# Redesigning a minibinder for a cyanobacterial response regulator

The target was a Cyanophyceae response regulator with a CheY-like receiver domain and a winged-helix DNA-binding domain.

Target sequence (possibly a single domain): MATKISTALIVEDVRTDLMILTSYLESLGWRVITAMNGEEALTYLSNNKPDIVFLDVVLPGRSGFEICRTIKSQTETEKIPVVMCSTKNTDMDRFWGLKQGADLYLTKPVNRHDFMDVIQKLGN

Starting binder: DNDDFDKLIRLFKKYVRETRRNEPEDLRKPVLEIRRLPDGSERPEFEIRLADGTVMDGYIDRR

Folding the sequences together gives this model.
Amino acid sequence: MATKISTALIVEDVRTDLMILTSYLESLGWRVITAMNGEEALTYLSNNKPDIVFLDVVLPGRSGFEICRTIKSQTETEKIPVVMCSTKNTDMDRFWGLKQGADLYLTKPVNRHDFMDVIQKLGN
Amino acid sequence: DNDDFDKLIRLFKKYVRETRRNEPEDLRKPVLEIRRLPDGSERPEFEIRLADGTVMDGYIDRR
Repeated sequence: MATKISTALIVEDVRTDLMILTSYLESLGWRVITAMNGEEALTYLSNNKPDIVFLDVVLPGRSGFEICRTIKSQTETEKIPVVMCSTKNTDMDRFWGLKQGADLYLTKPVNRHDFMDVIQKLGN
Repeated sequence: DNDDFDKLIRLFKKYVRETRRNEPEDLRKPVLEIRRLPDGSERPEFEIRLADGTVMDGYIDRR
């Protein structure tokens, strides 16, 4: 059907936060894939290449920082933009995320202005 | 990488101060742990766990 569908992976275990991002992405016509933890996310990434990953910092099992580090350490996935999502988004979160290779940040709950800003920055 | 760990420690101390000031009712204590393995590992590991469940981990490199 469509030959150019943008695809986003959302790694998030809290349903309300997941639905917010899903709604924003679908309003732009994006395909949304979801994962409840890092293991599901890495399994998806072993066979697929989304155009962007939204990655919650706090996840069951391995932390979002560890998953970001894994994504950015592998040739197959290192170029995929990773947006870290966190409730507090402290200077500590931003610093450590930067060192793990994170591209951008969102504070939860994600509002539409901040979401669109991220999409515009990555689209250029 | 020693510079990265030193900066992370400074930010951790800031986090602890601000959490005590801003959320005095939160009795959960953030934790920093450093491990050195007896098998001859040259790179101590660290783990920071924040009150909200955030985990940061890595290695402390010697230069």

None of these binders was made or tested, so every structure and outcome below is a prediction.

1. Carrying I48V+D57P, the binder was predicted to bind far worse than the starting design, which remained the reference. Binder I48 had rested against target M92, while binder D57 had held target R69 through a salt bridge and a backbone hydrogen bond. The mutant could not be placed reliably. Proline lacks both the charge and a backbone NH and may have disturbed the third strand, but the shorter valine could also have contributed.

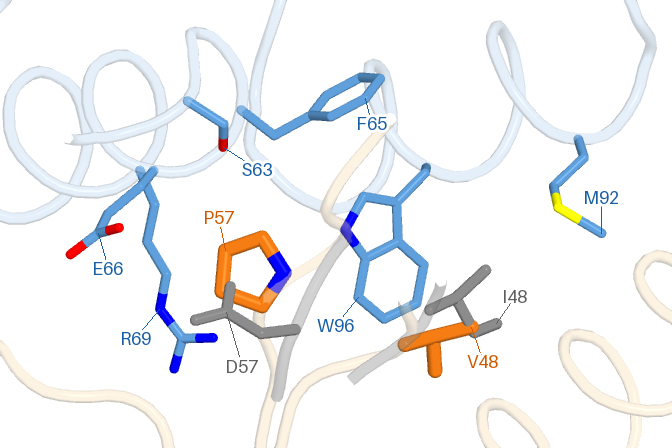
D57P and I48V near target R69 and M92, with old side chains gray, new ones orange and target residues blue. Here and below, any dashes link polar atoms that lie close in one sampled model; the text counts only contacts that most of the models share.

2. For the binder carrying K7R+F12L+I48Q, the modelled association was strongly disfavored relative to the reference. Binder K7 had lain against target F95, and binder F12 and I48 against target M92. No dependable complex emerged. A smaller leucine and a polar glutamine plausibly made poorer surroundings for that greasy methionine, though the three effects could not be separated.

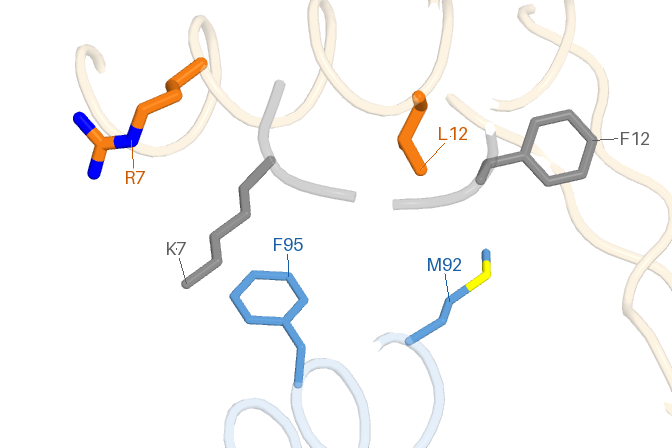
F12L and K7R overlaid on the reference pose, beside target M92 and F95.

3. Relative to the reference, M56L made the predicted interaction stronger, and this mutant became the reference. On the third strand, leucine kept methionine's hydrophobic contacts with target F65, M92 and W96 but no longer touched target D93. Binder Y59 also gained contact with target R69. A compact nonpolar side chain apparently suited this patch in this version of the binder.

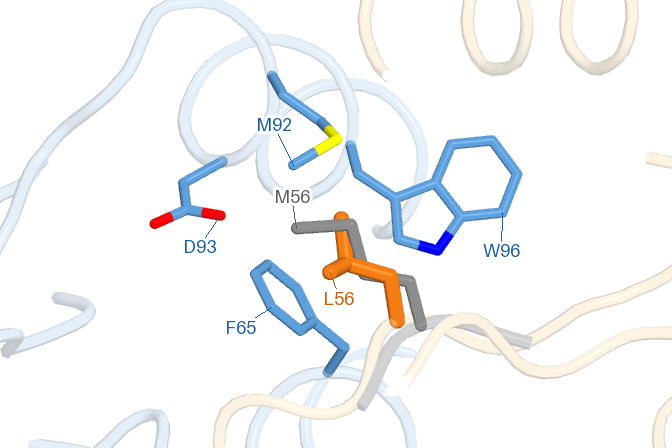
M56L among target F65, M92, D93 and W96.

4. With P30A+L50R, the binder was expected to hold the target much more loosely. Binder P30, on the first strand, had made no consistent target contact, whereas L50, on the second, had touched target M92. Trading that nonpolar contact for a charge may have been costly, but the mutant's position was too uncertain to show it.

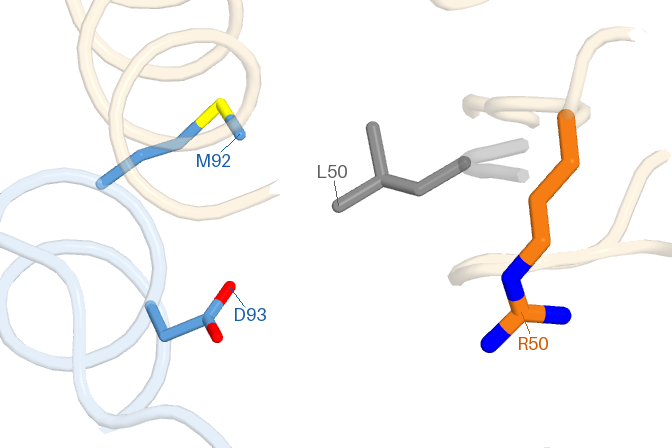
L50R overlaid on the reference pose, near target M92 and D93.

5. Carrying L50R alone, the binder was predicted to bind worse than the reference. The arginine left target M92 and formed a salt bridge with target D93, but also lay against the like-charged target K88. Binder D52 gained a salt bridge to that lysine, while binder L8 lost target M92 and binder V55 lost its backbone hydrogen bond to target S63. The new ion pairs seemingly did not repay these losses. The drop was milder than in mutant 4, suggesting that P30A had added to the damage there.

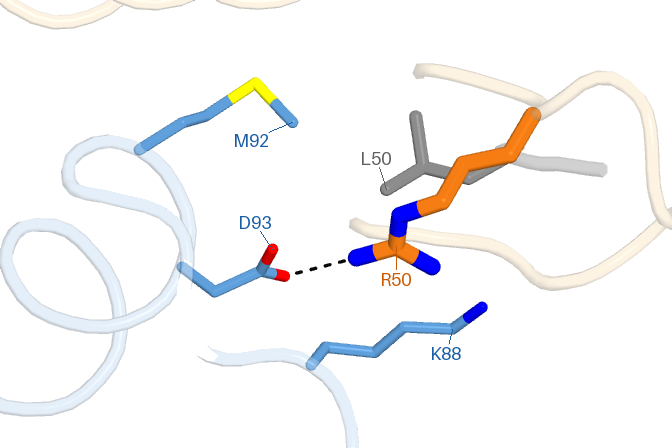
L50R with target K88, M92 and D93.

6. For the binder carrying Y15K+E23F+L56F, the computed association was heavily disfavored relative to the reference. Binder Y15 had touched target M92, binder E23 had paired with target K88, and binder L56 had nestled among target F65, M92 and W96. Without a trustworthy structure, the lost aromatic ring, the lost charge and the extra bulk at position 56 all remained possible causes.

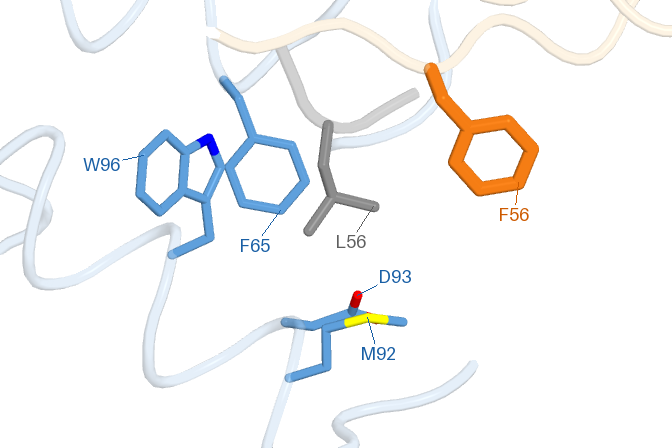
L56F overlaid on the reference pose, among target F65, M92, D93 and W96.

7. Relative to the reference, P44A made the predicted interaction weaker. The proline, on the binder's second strand, had only grazed target R69, and alanine made no lasting contact. The binder shifted, however: its Y15, F46 and I60 gained contacts with target T90, M92 and F95 respectively, while its L50 left target M92 and its V55 lost the hydrogen bond to target S63. The effect therefore looked indirect.

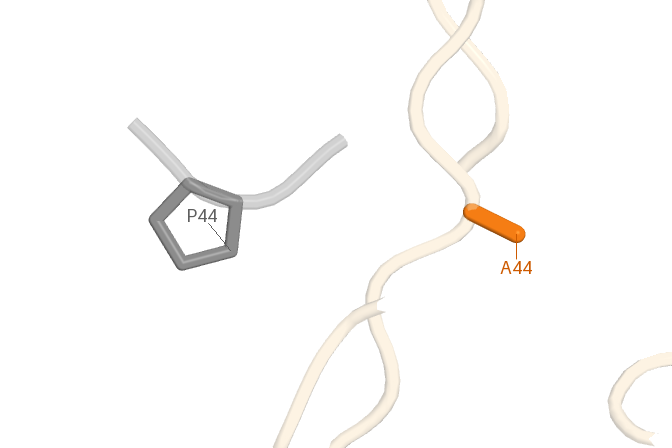
P44A with the earlier binder laid onto the new pose, and no target residue near enough to draw.

8. With L8S+L11F+E23D, the binder was expected to grip the target far more loosely. Its two first-helix leucines had together covered target D91, M92, F95 and W96, and its E23 had reached target K88. The mutant found no convincing placement. Serine offers little nonpolar surface, phenylalanine needs more room and aspartate has a shorter reach, so any of the three could have hurt.

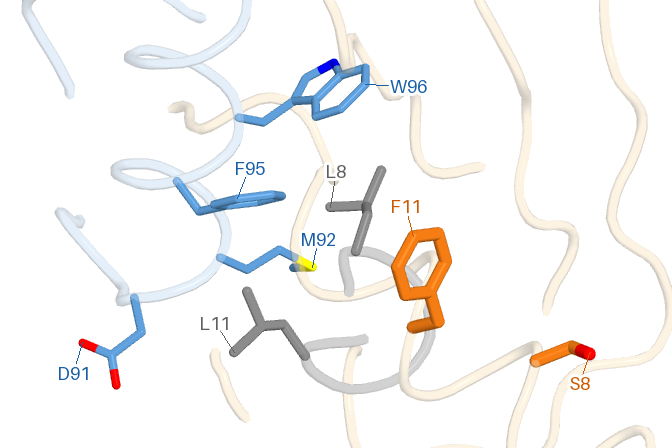
L11F and L8S overlaid on the reference pose, facing target D91, M92, F95 and W96.

9. Carrying F46Y, the binder was predicted to bind far worse than the reference. Binder F46 had leaned on target W96, and one added hydroxyl was enough to leave the complex ill-defined. A likely reason was that the polar group had neither room nor a hydrogen-bond partner in these hydrophobic surroundings.

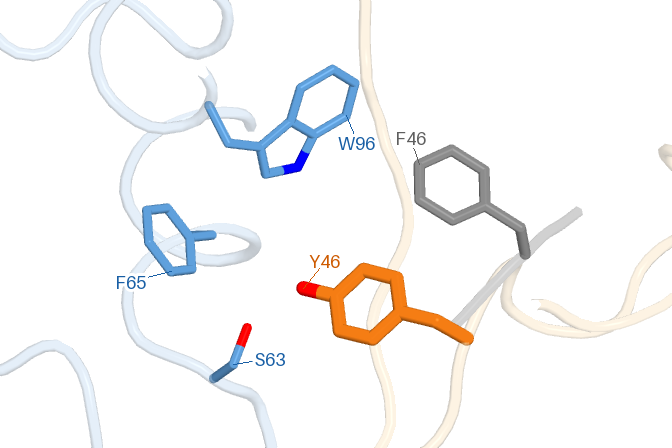
F46Y overlaid on the reference pose, near target S63, F65 and W96.

10. For the binder carrying D57K, the modelled association was strongly disfavored relative to the reference. The aspartate had formed a salt bridge with target R69 and backbone hydrogen bonds with target R69 and W96, despite lying near the acidic target E66. Lysine would have broken the ion pair and might have repelled the arginine, although no reliable structure was available to confirm this.

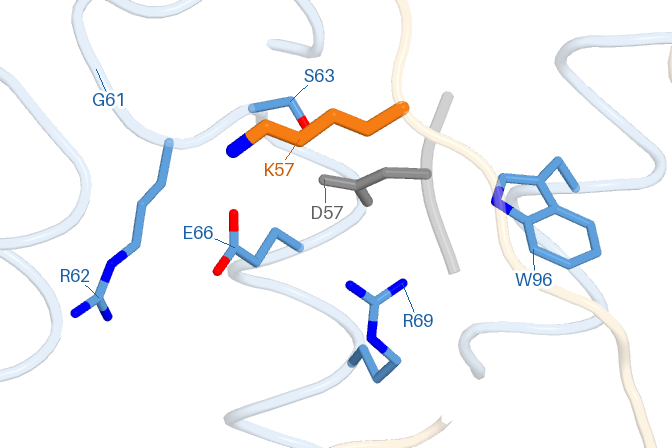
D57K overlaid on the reference pose, near target E66, R69 and W96.

11. Relative to the reference, P44A+L56M made the predicted interaction stronger, and both changes were carried forward. Binder A44 made no steady contact, while the restored methionine reached target D93 as well as F65, M92 and W96. Binder F46 and I48 took over from F12 and L50 against target M92, and binder Y15 gained target T90. Leucine had been preferred alongside P44, but methionine was preferred alongside A44, perhaps because the binder sat differently.

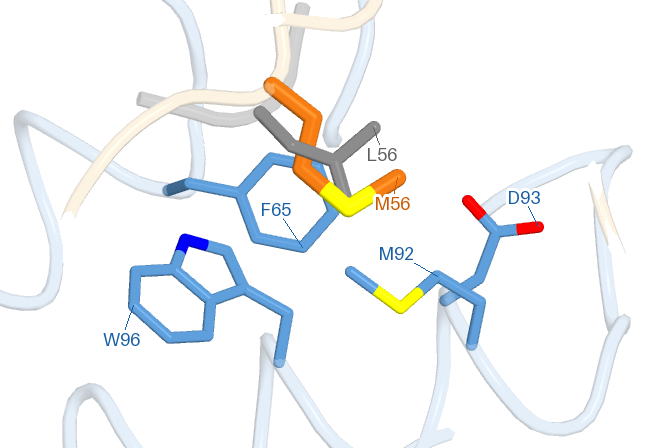
L56M among target F65, M92, D93 and W96.

12. With Y15R+M56E, the binder was expected to hold the target much more loosely than the new reference did. Binder R15 kept the contacts with target T90 and M92 and added a salt bridge to target D93. Binder E56, however, gave up all of methionine's packing and put a negative charge beside that same aspartate. Binder I48 also lost target M92, and binder D57 its hydrogen bond to target W96. The glutamate seemed the likelier cause, but it was not tested alone.

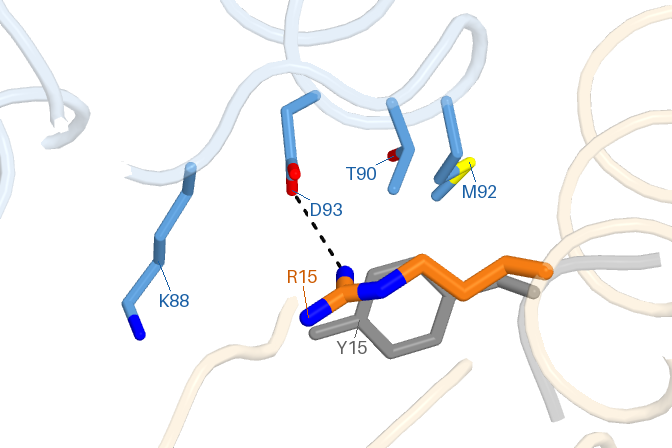
Y15R beside target K88, T90, M92 and D93.

13. Carrying M56Y, the binder was predicted to bind worse than the reference. Tyrosine still met target F65 and W96 and formed a hydrogen bond with target D93, but it no longer touched target M92. Binder F12 regained that methionine, while binder D57 lost its backbone bond to target W96. The rigid ring probably fitted less well than the flexible chain it replaced.

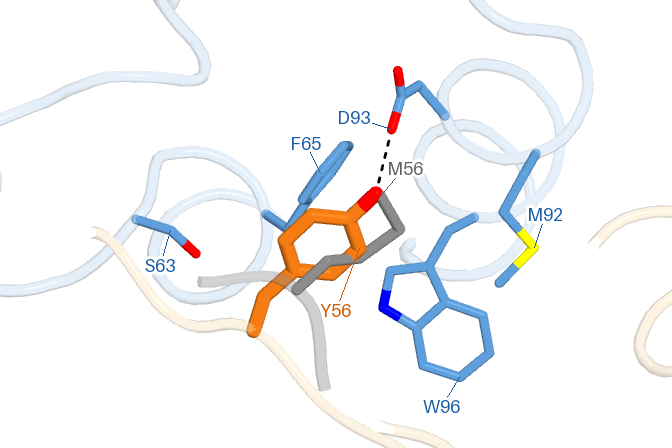
M56Y with target S63, F65, M92, D93 and W96.

14. For the binder carrying P30A+L50R+D57L, the computed association was favored over the reference, which this mutant replaced. Binder position 50 already touched target K88, and arginine kept that contact while adding a salt bridge to target D93. Binder D57, by now unpaired with target R69, gave way to a leucine that lost the backbone bond to target W96 and only brushed it. Binder A30 had no regular partner. Elsewhere, binder E23 paired with target K88, binder D52 hydrogen-bonded to target T87, and binder T54 met target V57. The contrast with mutant 4 could have come from D57L, the A44 and M56 background, or both.

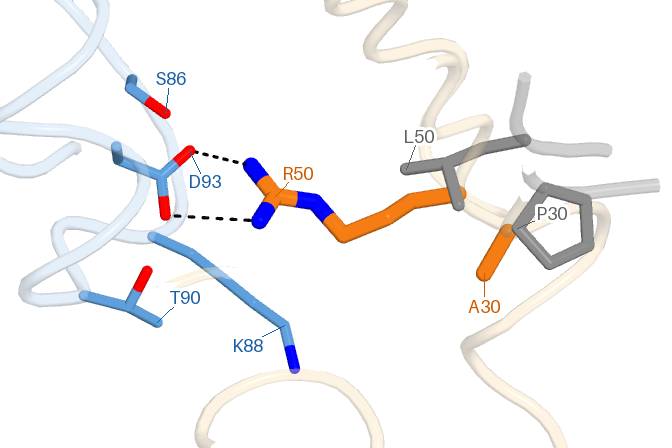
L50R and P30A, shown with target S86, K88, T90 and D93.

15. Relative to this reference, V55T+M56Y+L57M made the predicted interaction weaker. Binder positions 55 and 57 only skimmed the target before and after. Binder Y56 again gained a hydrogen bond to target D93 and lost target M92, which binder F12 picked up, while binder T54 left target V57. The resemblance to mutant 13 pointed to the tyrosine without clearing its neighbors.

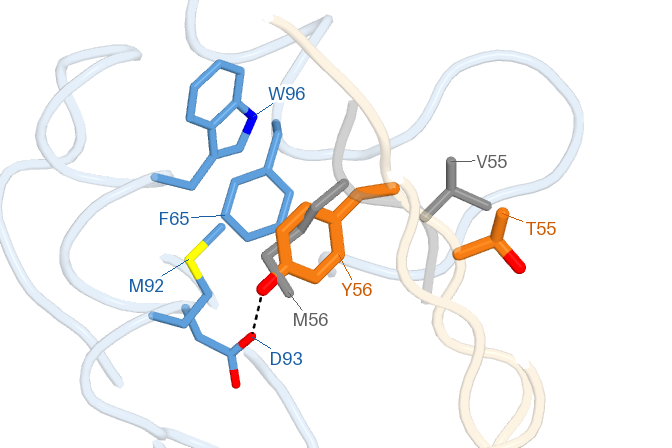
M56Y and V55T near target F65, M92, D93 and W96.

16. With L11P+F12V, the binder was expected to bind far more loosely than the reference. Binder P11 kept only target F95, losing target D91 and M92, although binder V12 met that methionine more fully than F12 had. Binder D4 also lost target F95 and its salt bridge to target K99. Proline interrupts helical hydrogen bonding, so a distorted first helix was a plausible explanation, though the two changes were not separated.

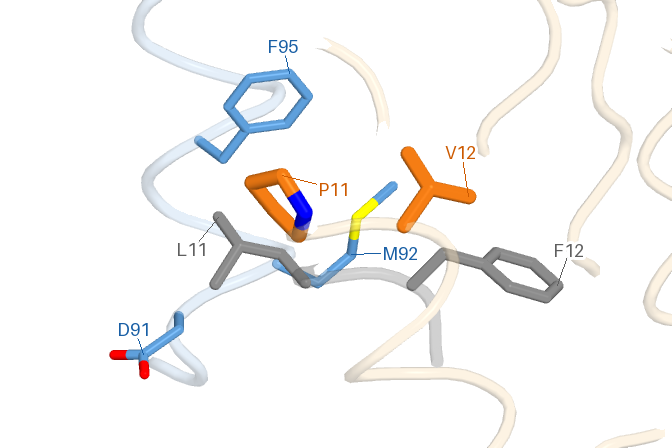
L11P and F12V facing target D91, M92 and F95.

The best design was mutant 14, which differed from the start by P30A+P44A+L50R+D57L. It was predicted to bind far better than the starting binder, through a confidently modelled interface.

Final binder: DNDDFDKLIRLFKKYVRETRRNEPEDLRKAVLEIRRLPDGSERAEFEIRRADGTVMLGYIDRR

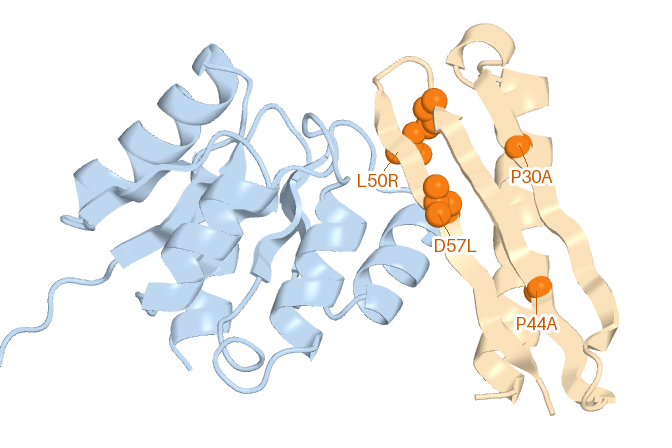
The final complex, with the target pale blue, the binder pale orange and side chains that differ from the start as orange spheres.

Above all, the predictions favored a nonpolar cover for target F65, M92, F95 and W96. The binder supplied it with helical L8, L11 and Y15 and with F46, I48, M56 and I60 on its strands. Position 46 preferred phenylalanine to tyrosine, and position 56 did best with methionine or leucine, depending on the residue at 44.

Around that patch, the favored design had complementary charges: binder D4 with target K99, binder K14 with target D91, binder E23 and D26 with target K88, and binder R50 with target D93. The predictions argued against tyrosine at binder position 56 and lysine at 57. Less directly, since these came with other changes, they also disfavored an acid at 56, polar residues at 8 and 48, and proline at 11 or 57. Finally, they favored judging changes in context, because P44A and L50R each weakened predicted binding alone, yet both belonged to the best design.